Target: DUF2155 domain-containing protein, from bacteria

Target sequence: MVHQVISVSFLASVLSACQERTEKPHDKLQPSTSHRTTKEKTVIVPPDVIRRWKAVRIAVIDKTRGTENIYVVPIGATFPVPSSALSITVEAFLPAFTMEGATITTSSNELVNPGAKVRISEHGSTVFQGWLFSKFPNTHAVTNPKYGFSLIGVVPASR

Starting binder sequence: MSERIRRLIRNFERSIEGDDLEDIILSYHQLYAELEREGDDELYRRYRRIYERVMRERRRRERRR

Here is the predicted structure of the unmutated complex.
């Protein structure tokens, strides 16, 4: 199987070489010495976006109870989820997410590709930190056994 | 295939060689959005399958401490 060597080398090299460095388990104690393993992204939110959008709608799926609840979370605020130990901080909203190198911003103020940067904690411990996209299933990014989170809408500042 | 899509593909392929999970997710999302806009079903399915495979492998590694 001659082409197997090329195919296996191509895909296997890419996956094997890169992925071993992300699996240094004893470094989970890492006291910020691992800054080389994470590239910091700069998020730029134009003032027009801040003026137009005031909150996002986030669906919180409780996998142990089999329930789903939708909350309106103000952008820039920490929101305690009722009757739970969860809190949701929405750090930024971009109506048309785009990325150039390490810079994240929006290509317009239209809801072309909405994304929200969030930090979600349970009892003060982070259970999710990253981006939720309304047009992209976020369940592939980080799987939490107890919860699922989805960006399902946005609330304009004046309507 | 446009030059913008070629650049996004290269960026995604570079990202899966690295150790920054967020970079993989964000570069894929940007590629996905552009492929959806252009309506190229073959490229869309191809890169979705690659992404799903990469993410399954990354989740498996997280469980293996």
């Amino acid at each position: 199987m001659v082409h197997q060597v090329i195919s296996v080398s191509f895909l296997a090299s890419v996956l094997s070489a890169c992925q071993e460095r992300t699996e240094k388990p004893h470094d989970k104690l890492q006291p910020s010495t691992s800054h080389r393993t994470t590239k910091e992204k700069t998020v730029i939110v134009p003032p027009d976006v801040i003026r137009r959008w005031k909150a996002v709608r986030i669906a919180v799926i409780d996998k142990t109870r089999g329930t789903e609840n939708i909350y309106v979370v103000p952008i820039g605020a920490t929101f305690p989820v009722p009757s739970s130990a969860l809190s949701i901080t929405v750090e930024a909203f971009l109506p048309a997410f785009t990325m150039e190198g390490a810079t994240i911003t929006t290509s317009s103020n239209e809801l072309v590709n909405p994304g929200a940067k969030v930090r979600i904690s349970e009892h003060g411990s982070t259970v999710f930190q990253g981006w939720l996209f309304s047009k992209f299933p976020n369940t592939h990014a980080v799987t939490n056994p107890k919860y699922g989170f989805s960006l399902i809408g946005v609330v304009p500042a004046s309507r | 295939m446009s030059e913008r899509i070629r650049r996004l593909i290269r960026n995604f392929e570079r990202s899966i060689e690295g150790d920054d999970l967020e970079d993989i997710i964000l570069s894929y999302h940007q590629l996905y959005a552009e492929l959806e806009r252009e309506g190229d079903d073959e490229l869309y399915r191809r890169y979705r399958r690659i992404y799903e495979r990469v993410m399954r492998e990354r989740r498996r590694r997280e469980r293996r401490r």

Every structure and binding outcome here is a computed prediction, not a measurement.

## Step 1: Leu26 and Ala33

What happens with asparagine in place of Leu26 and threonine in place of Ala33, both in the binder's second helix?

Result: The predicted effect is strongly negative, and the starting design remains the incumbent, the best so far. Leu26 nestles against the target's Phe97, Met99, Trp131 and Phe133, while Ala33 only grazes the target's Asn113. The edited binder cannot be placed reliably. A polar amide probably suits that hydrophobic patch poorly, but the two edits cannot be judged separately.

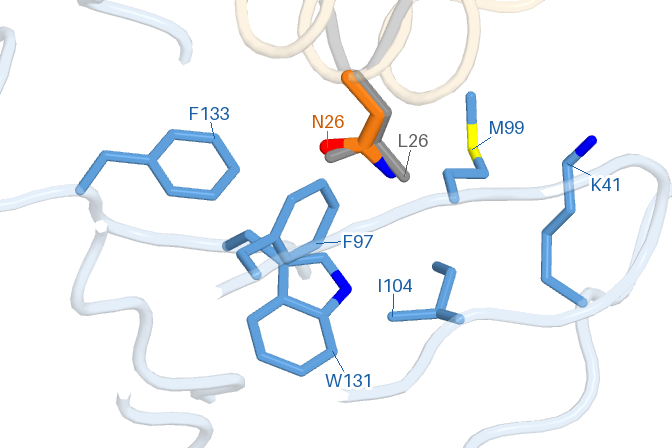
Asparagine in place of Leu26 near the target's Phe97, Met99, Trp131 and Phe133, with the old side chain gray, the new one orange and target residues blue. These views use one predicted model apiece and draw its polar contacts as dashes; only those that persist from model to model count as bonds in the text.

## Step 2: Arg59

How does glutamate in place of Arg59, in the binder's third helix, fare?

Result: The edit has a negative predicted effect and is dropped. Arginine brushes the target's His140 and Thr143; glutamate makes no lasting contact, and the binder moves. Reversed charge or shorter reach may be responsible, though such light contacts explain little.

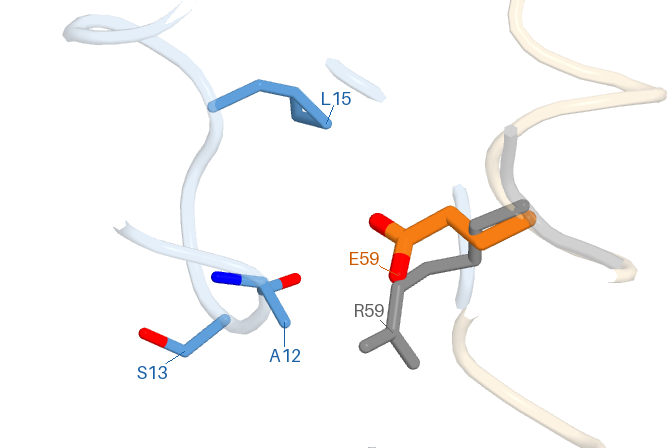
Glutamate in place of Arg59, with the old binder overlaid on the new pose, near the target's Ala12, Ser13 and Leu15.

## Step 3: Leu26

What does tryptophan in place of the binder's Leu26 do?

Result: Its predicted effect is strongly negative, so leucine stays. Tryptophan keeps the target's Phe97 and Met99, adds Thr98 and hydrogen-bonds to the Met99 backbone, but loses Trp131 and Phe133. The binder resettles, gaining contacts with the target's Phe133 and Thr143 elsewhere while its Asp20, Asp23 and Gln30 lose polar links. The double ring seems too bulky to sit where leucine does.

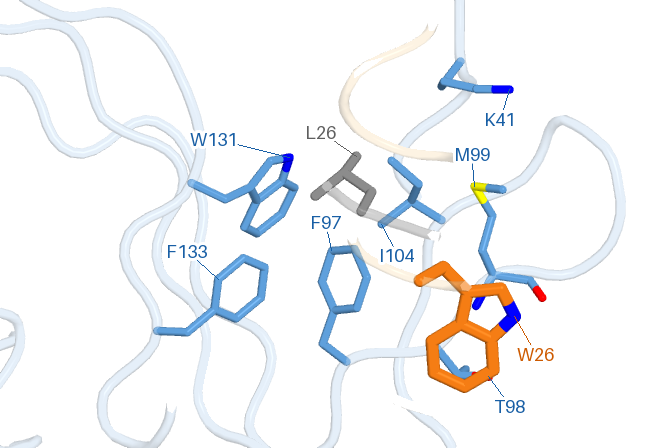
Tryptophan in place of Leu26, among the target's Phe97, Thr98, Met99, Trp131 and Phe133.

## Step 4: Val54

Does threonine in place of Val54, in the binder's third helix, make a difference?

Result: The predicted effect is neutral, and the incumbent stands. Although the binder's placement changes, neither residue consistently touches the target. Threonine is close to valine in shape, which may be why it is tolerated.

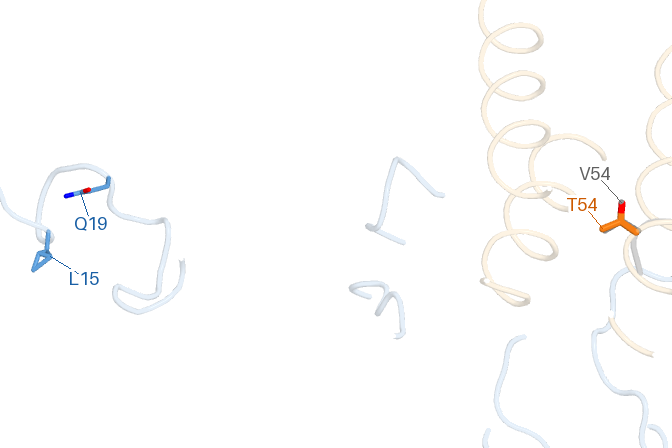
Threonine in place of Val54, with the target's Leu15 and Gln19.

## Step 5: Leu26

What follows from proline in place of the binder's Leu26?

Result: The edit is discarded, with a strongly negative predicted effect. Proline still meets the target's Phe97, Met99 and Phe133, but not Trp131. As the binder moves, its His29 leaves the target's Phe97 and its Asp20 loses a hydrogen bond to the target's Lys39 backbone. Proline is shorter than leucine and lacks the backbone NH that holds a helix together, so it probably harms both fit and fold.

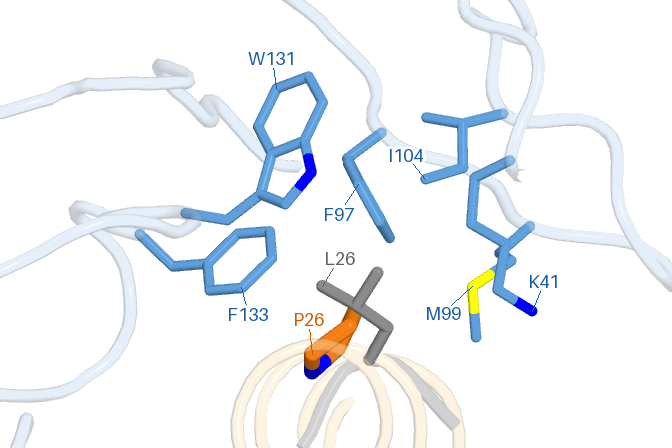
Proline in place of Leu26, beside the target's Phe97, Met99, Trp131 and Phe133.

## Step 6: Glu57 and Glu62

How does the binder respond to proline in place of both Glu57 and Glu62, in its third helix?

Result: Together they have a negative predicted effect, and neither is kept. These positions have no regular partner on the target before or after. Yet the binder repositions, and its Asp23 loses a salt bridge to the target's Lys41. One or both prolines may distort the helix and so disturb the interface indirectly.

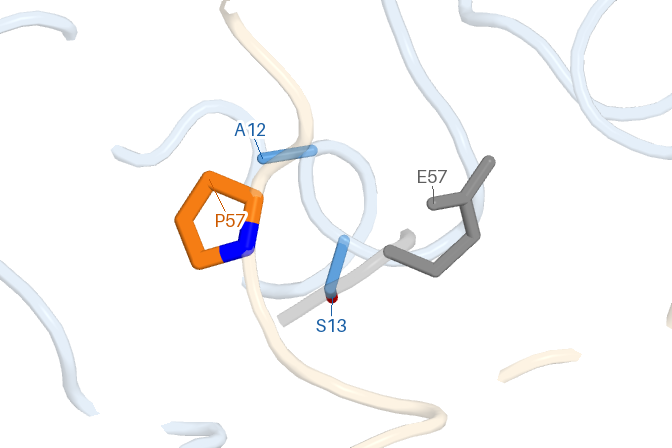
Proline in place of Glu57, with the old binder overlaid on the new pose, near the target's Ala12 and Ser13.

## Step 7: Ser27 and Tyr28

What comes of threonine in place of Ser27 and phenylalanine in place of Tyr28, in the binder's second helix?

Result: The predicted effect is positive, and both edits carry forward in a new incumbent. Locally little changes: binder position 27 still skims the target's Met99, and the ring at 28 still rests on the target's Phe136, now without its hydroxyl.

The binder does settle differently. Its Ile25 gains the target's Phe133, its Tyr32 leans on the target's Lys135, and its Glu36 forms a salt bridge with that lysine. Its Asp20 and Gln30 give up hydrogen bonds to the target's Lys39 and Thr98, and its His29 no longer presses against the target's Asn113. The new seating may explain the gain, but neither edit can be credited alone.

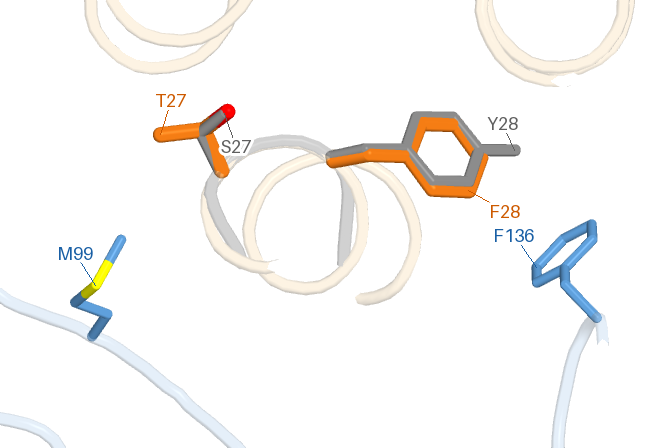
Threonine in place of Ser27 and phenylalanine in place of Tyr28, with the old binder overlaid on the new pose, by the target's Met99 and Phe136.

## Step 8: Glu22

What is the effect of isoleucine in place of Glu22, in the binder's second helix?

Result: Strongly negative, according to the prediction, so glutamate stays. It lightly touches the target's Gly130 and Trp131, whereas isoleucine only grazes Gln129. These faint contacts do not account for so large a loss. Possibly a hydrophobic side chain that branches next to the backbone fits poorly where a flexible, polar one is comfortable.

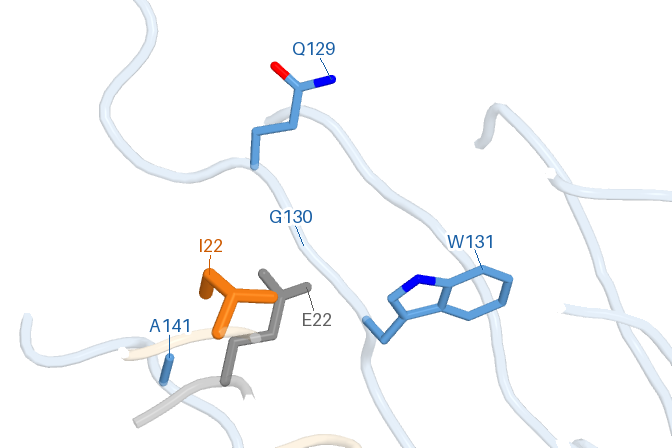
Isoleucine in place of Glu22, near the target's Gln129, Gly130 and Trp131.

## Step 9: Arg65

Does glutamine in place of Arg65, the binder's C-terminal residue, matter?

Result: The predicted effect is negligible, and the edit is not adopted. Neither side chain engages the target, so this positive charge appears dispensable.

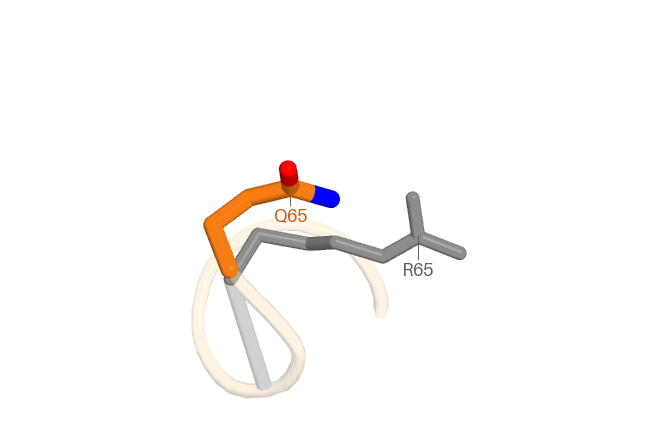
Glutamine in place of Arg65, with no target residue close enough to draw.

## Step 10: Leu21 and Gln30

What happens with phenylalanine in place of both Leu21 and Gln30, in the binder's second helix?

Result: The pair is neutral in its predicted effect, leaving the incumbent unchanged. Binder position 21 trades the target's Ala141 for Thr143. At 30, the ring spreads across the target's Lys41, Phe97, Thr98, Met99 and Ile104, but cannot make glutamine's hydrogen bond to the Met99 backbone.

The binder shifts and picks up other contacts, while its Leu26 leaves the target's Met99, its Glu36 loses the salt bridge, and its Tyr51 loses a hydrogen bond to the target's Thr139. Gains and losses may simply cancel.

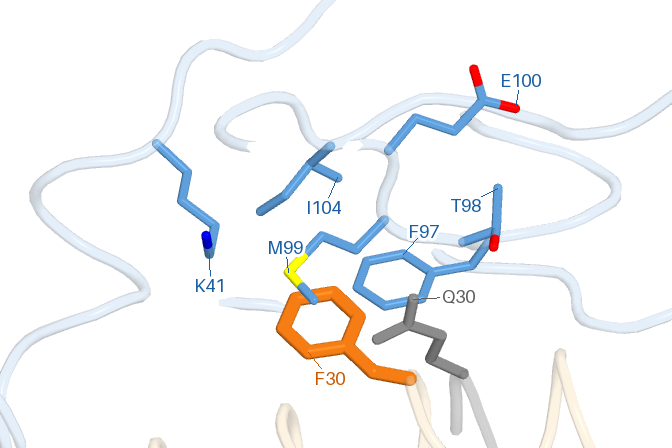
Phenylalanine in place of Gln30, with the target's Lys41, Phe97, Thr98, Met99 and Ile104.

## Step 11: Leu26

How does isoleucine in place of the binder's Leu26 compare?

Result: The prediction shows a strongly negative effect, and leucine is retained. Isoleucine touches the target's Phe97, Met99 and Trp131 but misses Phe133. In the altered pose, the binder's Glu22 gains a hydrogen bond to the target's Trp131 backbone, while its His29 loses the target's Phe97 and Phe136. These isomers differ in where they branch, which suggests that the patch selects for shape as well as hydrophobicity.

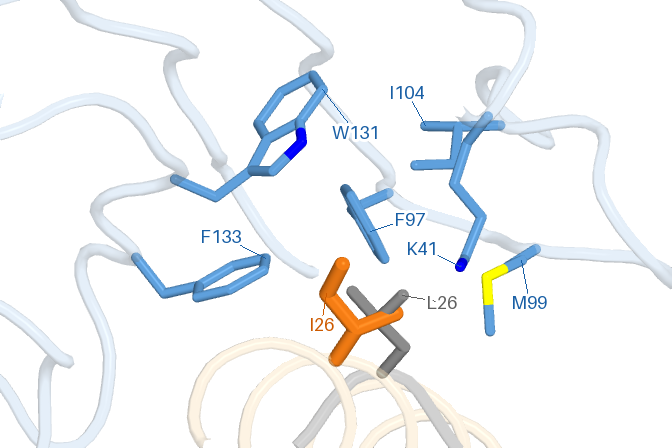
Isoleucine in place of Leu26, among the target's Phe97, Met99, Trp131 and Phe133.

## Step 12: Leu26

What about valine in place of the binder's Leu26?

Result: The predicted effect is strongly negative here too, and the edit is set aside. No dependable binding arrangement emerges. Valine branches like isoleucine and is smaller, so it probably cannot span the target's patch from Phe97 and Met99 to Trp131 and Phe133 as leucine does.

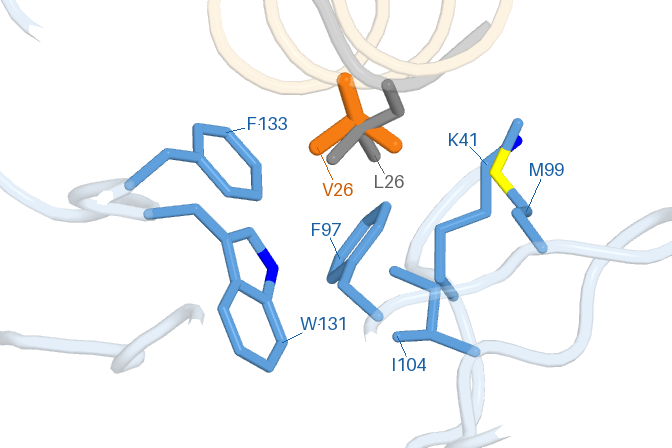
Valine in place of Leu26, near the target's Phe97, Met99, Trp131 and Phe133.

## Step 13: His29

What does phenylalanine in place of His29, in the binder's second helix, bring?

Result: It brings a strongly negative predicted effect, so histidine stays. Both rings lie against the target's Phe97, Phe133 and Phe136. Phenylalanine adds Lys135, but the hydrogen bond from this residue's backbone to the target's Asn113 disappears. The larger, nonpolar ring may nudge the helix out of position, despite its aromatic surroundings.

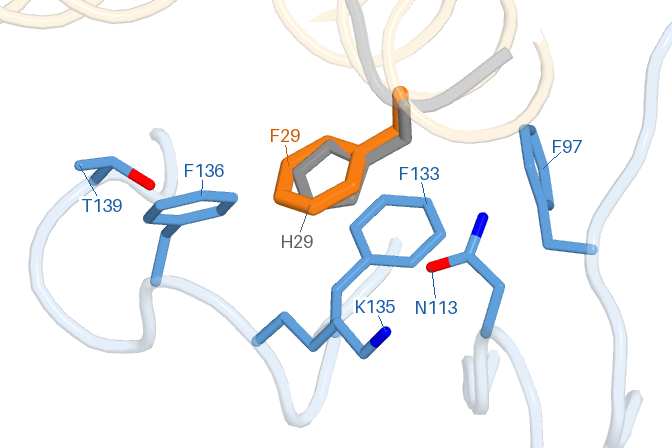
Phenylalanine in place of His29, with the target's Phe97, Asn113, Phe133, Lys135 and Phe136.

## Step 14: Glu22

How does glutamine in place of the binder's Glu22 fare?

Result: With a neutral predicted effect, it does not displace the incumbent. The binder moves, and glutamine turns glutamate's light touches into closer contact with the target's Gly130 and a hydrogen bond to the Trp131 backbone. Taken with step 8, this suggests that polarity or shape matters here more than charge.

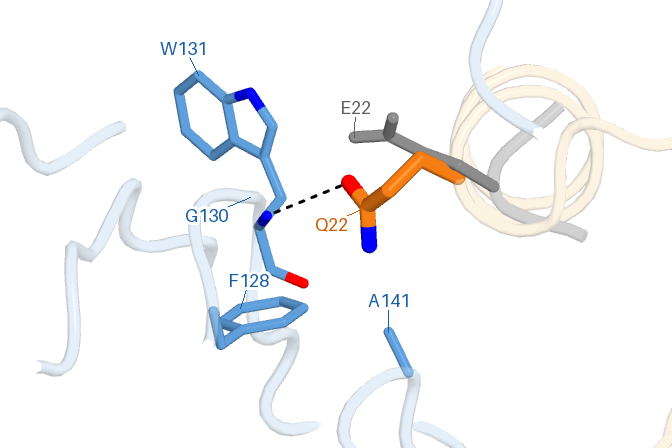
Glutamine in place of Glu22, near the target's Gly130 and Trp131.

## Step 15: Arg59 and Arg63

What results from lysine in place of Arg59 and isoleucine in place of Arg63, in the binder's third helix?

Result: The predicted effect is essentially nil, and both arginines stay. In this incumbent, Arg59 hydrogen-bonds to the backbone of the target's Asn138. Lysine preserves that bond and reaches the target's Thr143, which binder position 63 stops touching. The binder's His29 also gains the target's Lys135. Alongside step 2, this is consistent with position 59 preferring a long, positive side chain.

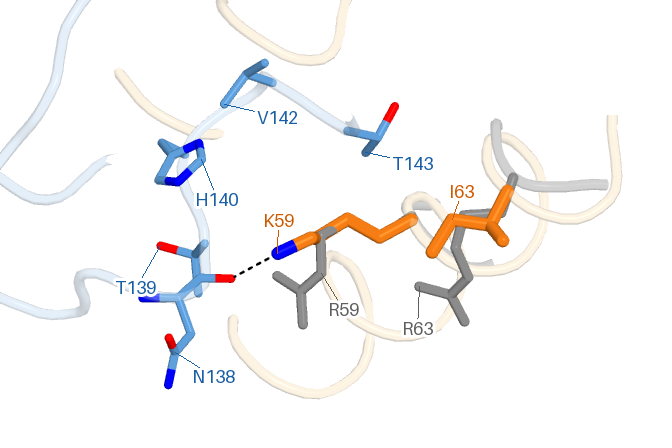
Lysine in place of Arg59 and isoleucine in place of Arg63, beside the target's Asn138, His140 and Thr143.

## Step 16: Gln30

What happens with threonine in place of the binder's Gln30?

Result: The predicted effect is strongly positive, and this design becomes the incumbent. Threonine keeps the hydrogen bond to the target's Met99 backbone but rests against Thr98 instead of Met99. In the binder's first helix, Arg4 gains a hydrogen bond to the target's Thr98. A short side chain may make the backbone bond with less loss of freedom and leave room for Arg4. The phenylalanine of step 10 offers more surface but no such bond.

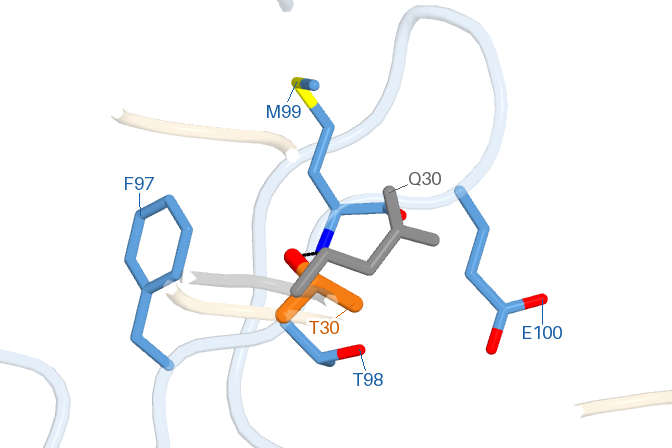
Threonine in place of Gln30, with the target's Phe97, Thr98, Met99 and Glu100.

## Step 17: Arg61

Does glutamine in place of Arg61, in the binder's third helix, change anything?

Result: The predicted effect is neutral, so arginine remains. Neither residue has a lasting partner on the target, and both suit a helix, which may explain the indifference.

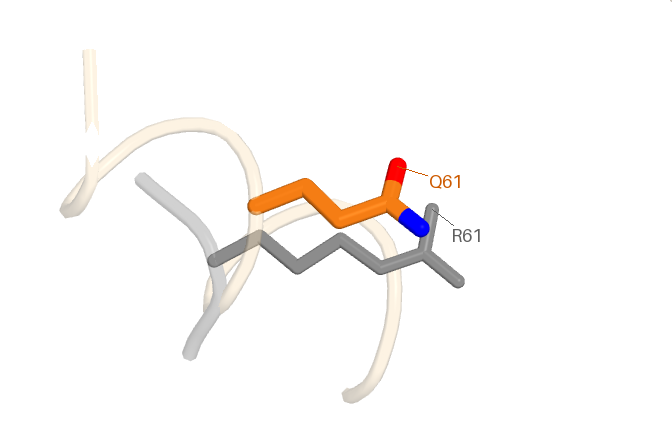
Glutamine in place of Arg61, with no target residue near enough to draw.

## Step 18: Asn11

What does alanine in place of Asn11, in the binder's first helix, do?

Result: The incumbent stays, as the predicted effect is negligible. Alanine generally favors helices more than asparagine does, but neither holds a contact with the target here.

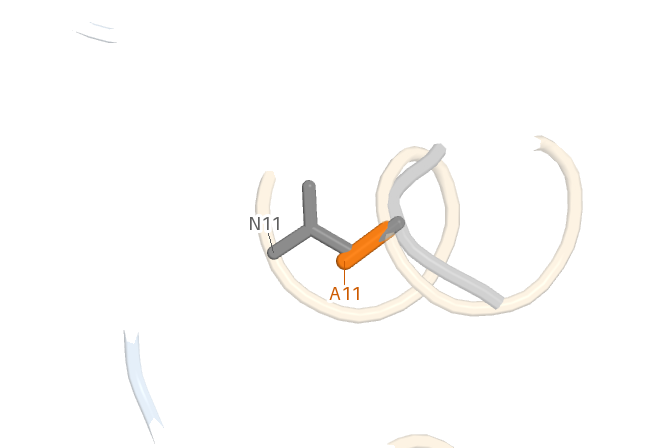
Alanine in place of Asn11, with no target residue within drawing range.

## The design and its target

The best design comes from step 16 and carries threonine in place of Ser27, phenylalanine in place of Tyr28 and threonine in place of Gln30. Relative to the start, their combined predicted effect is strongly positive, and the interface is modelled with confidence.

Final binder sequence: MSERIRRLIRNFERSIEGDDLEDIILTFHTLYAELEREGDDELYRRYRRIYERVMRERRRRERRR

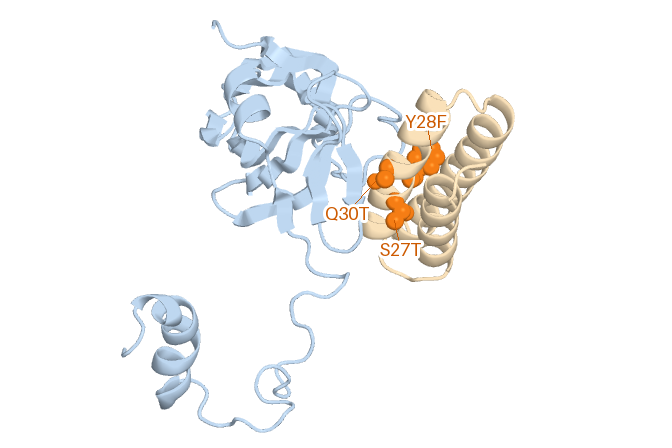
The whole final complex, with the target pale blue, the binder pale orange and side chains that differ from the start as orange spheres.

The predictions favor a binder whose second helix closely fits the target's Phe97, Met99, Trp131, Phe133 and Phe136. They favor leucine at binder position 26, histidine at 29, and small, polar threonine at 30 to bond with the target's Met99 backbone. Hydrophobic Leu21 and Ile25 cover the target's Ala141, and aromatic Phe28 and Tyr32 cover its Phe136.

Around this core, the model places polar partners, most of them not tested individually. The binder's Arg4 meets the target's Thr98 and Glu100, its Glu36 and Tyr44 meet Lys135, its Tyr51 meets Thr139, and its Arg59 meets the backbone of Asn138 and His140. A polar residue appears to suit binder position 22, and a positive one position 59.

The predictions disfavor every replacement tried for Leu26, as well as phenylalanine at 29, isoleucine at 22, glutamate at 59 and paired prolines in the third helix. Mild edits away from the interface change little, and extra contacts help only, it seems, when the central fit survives.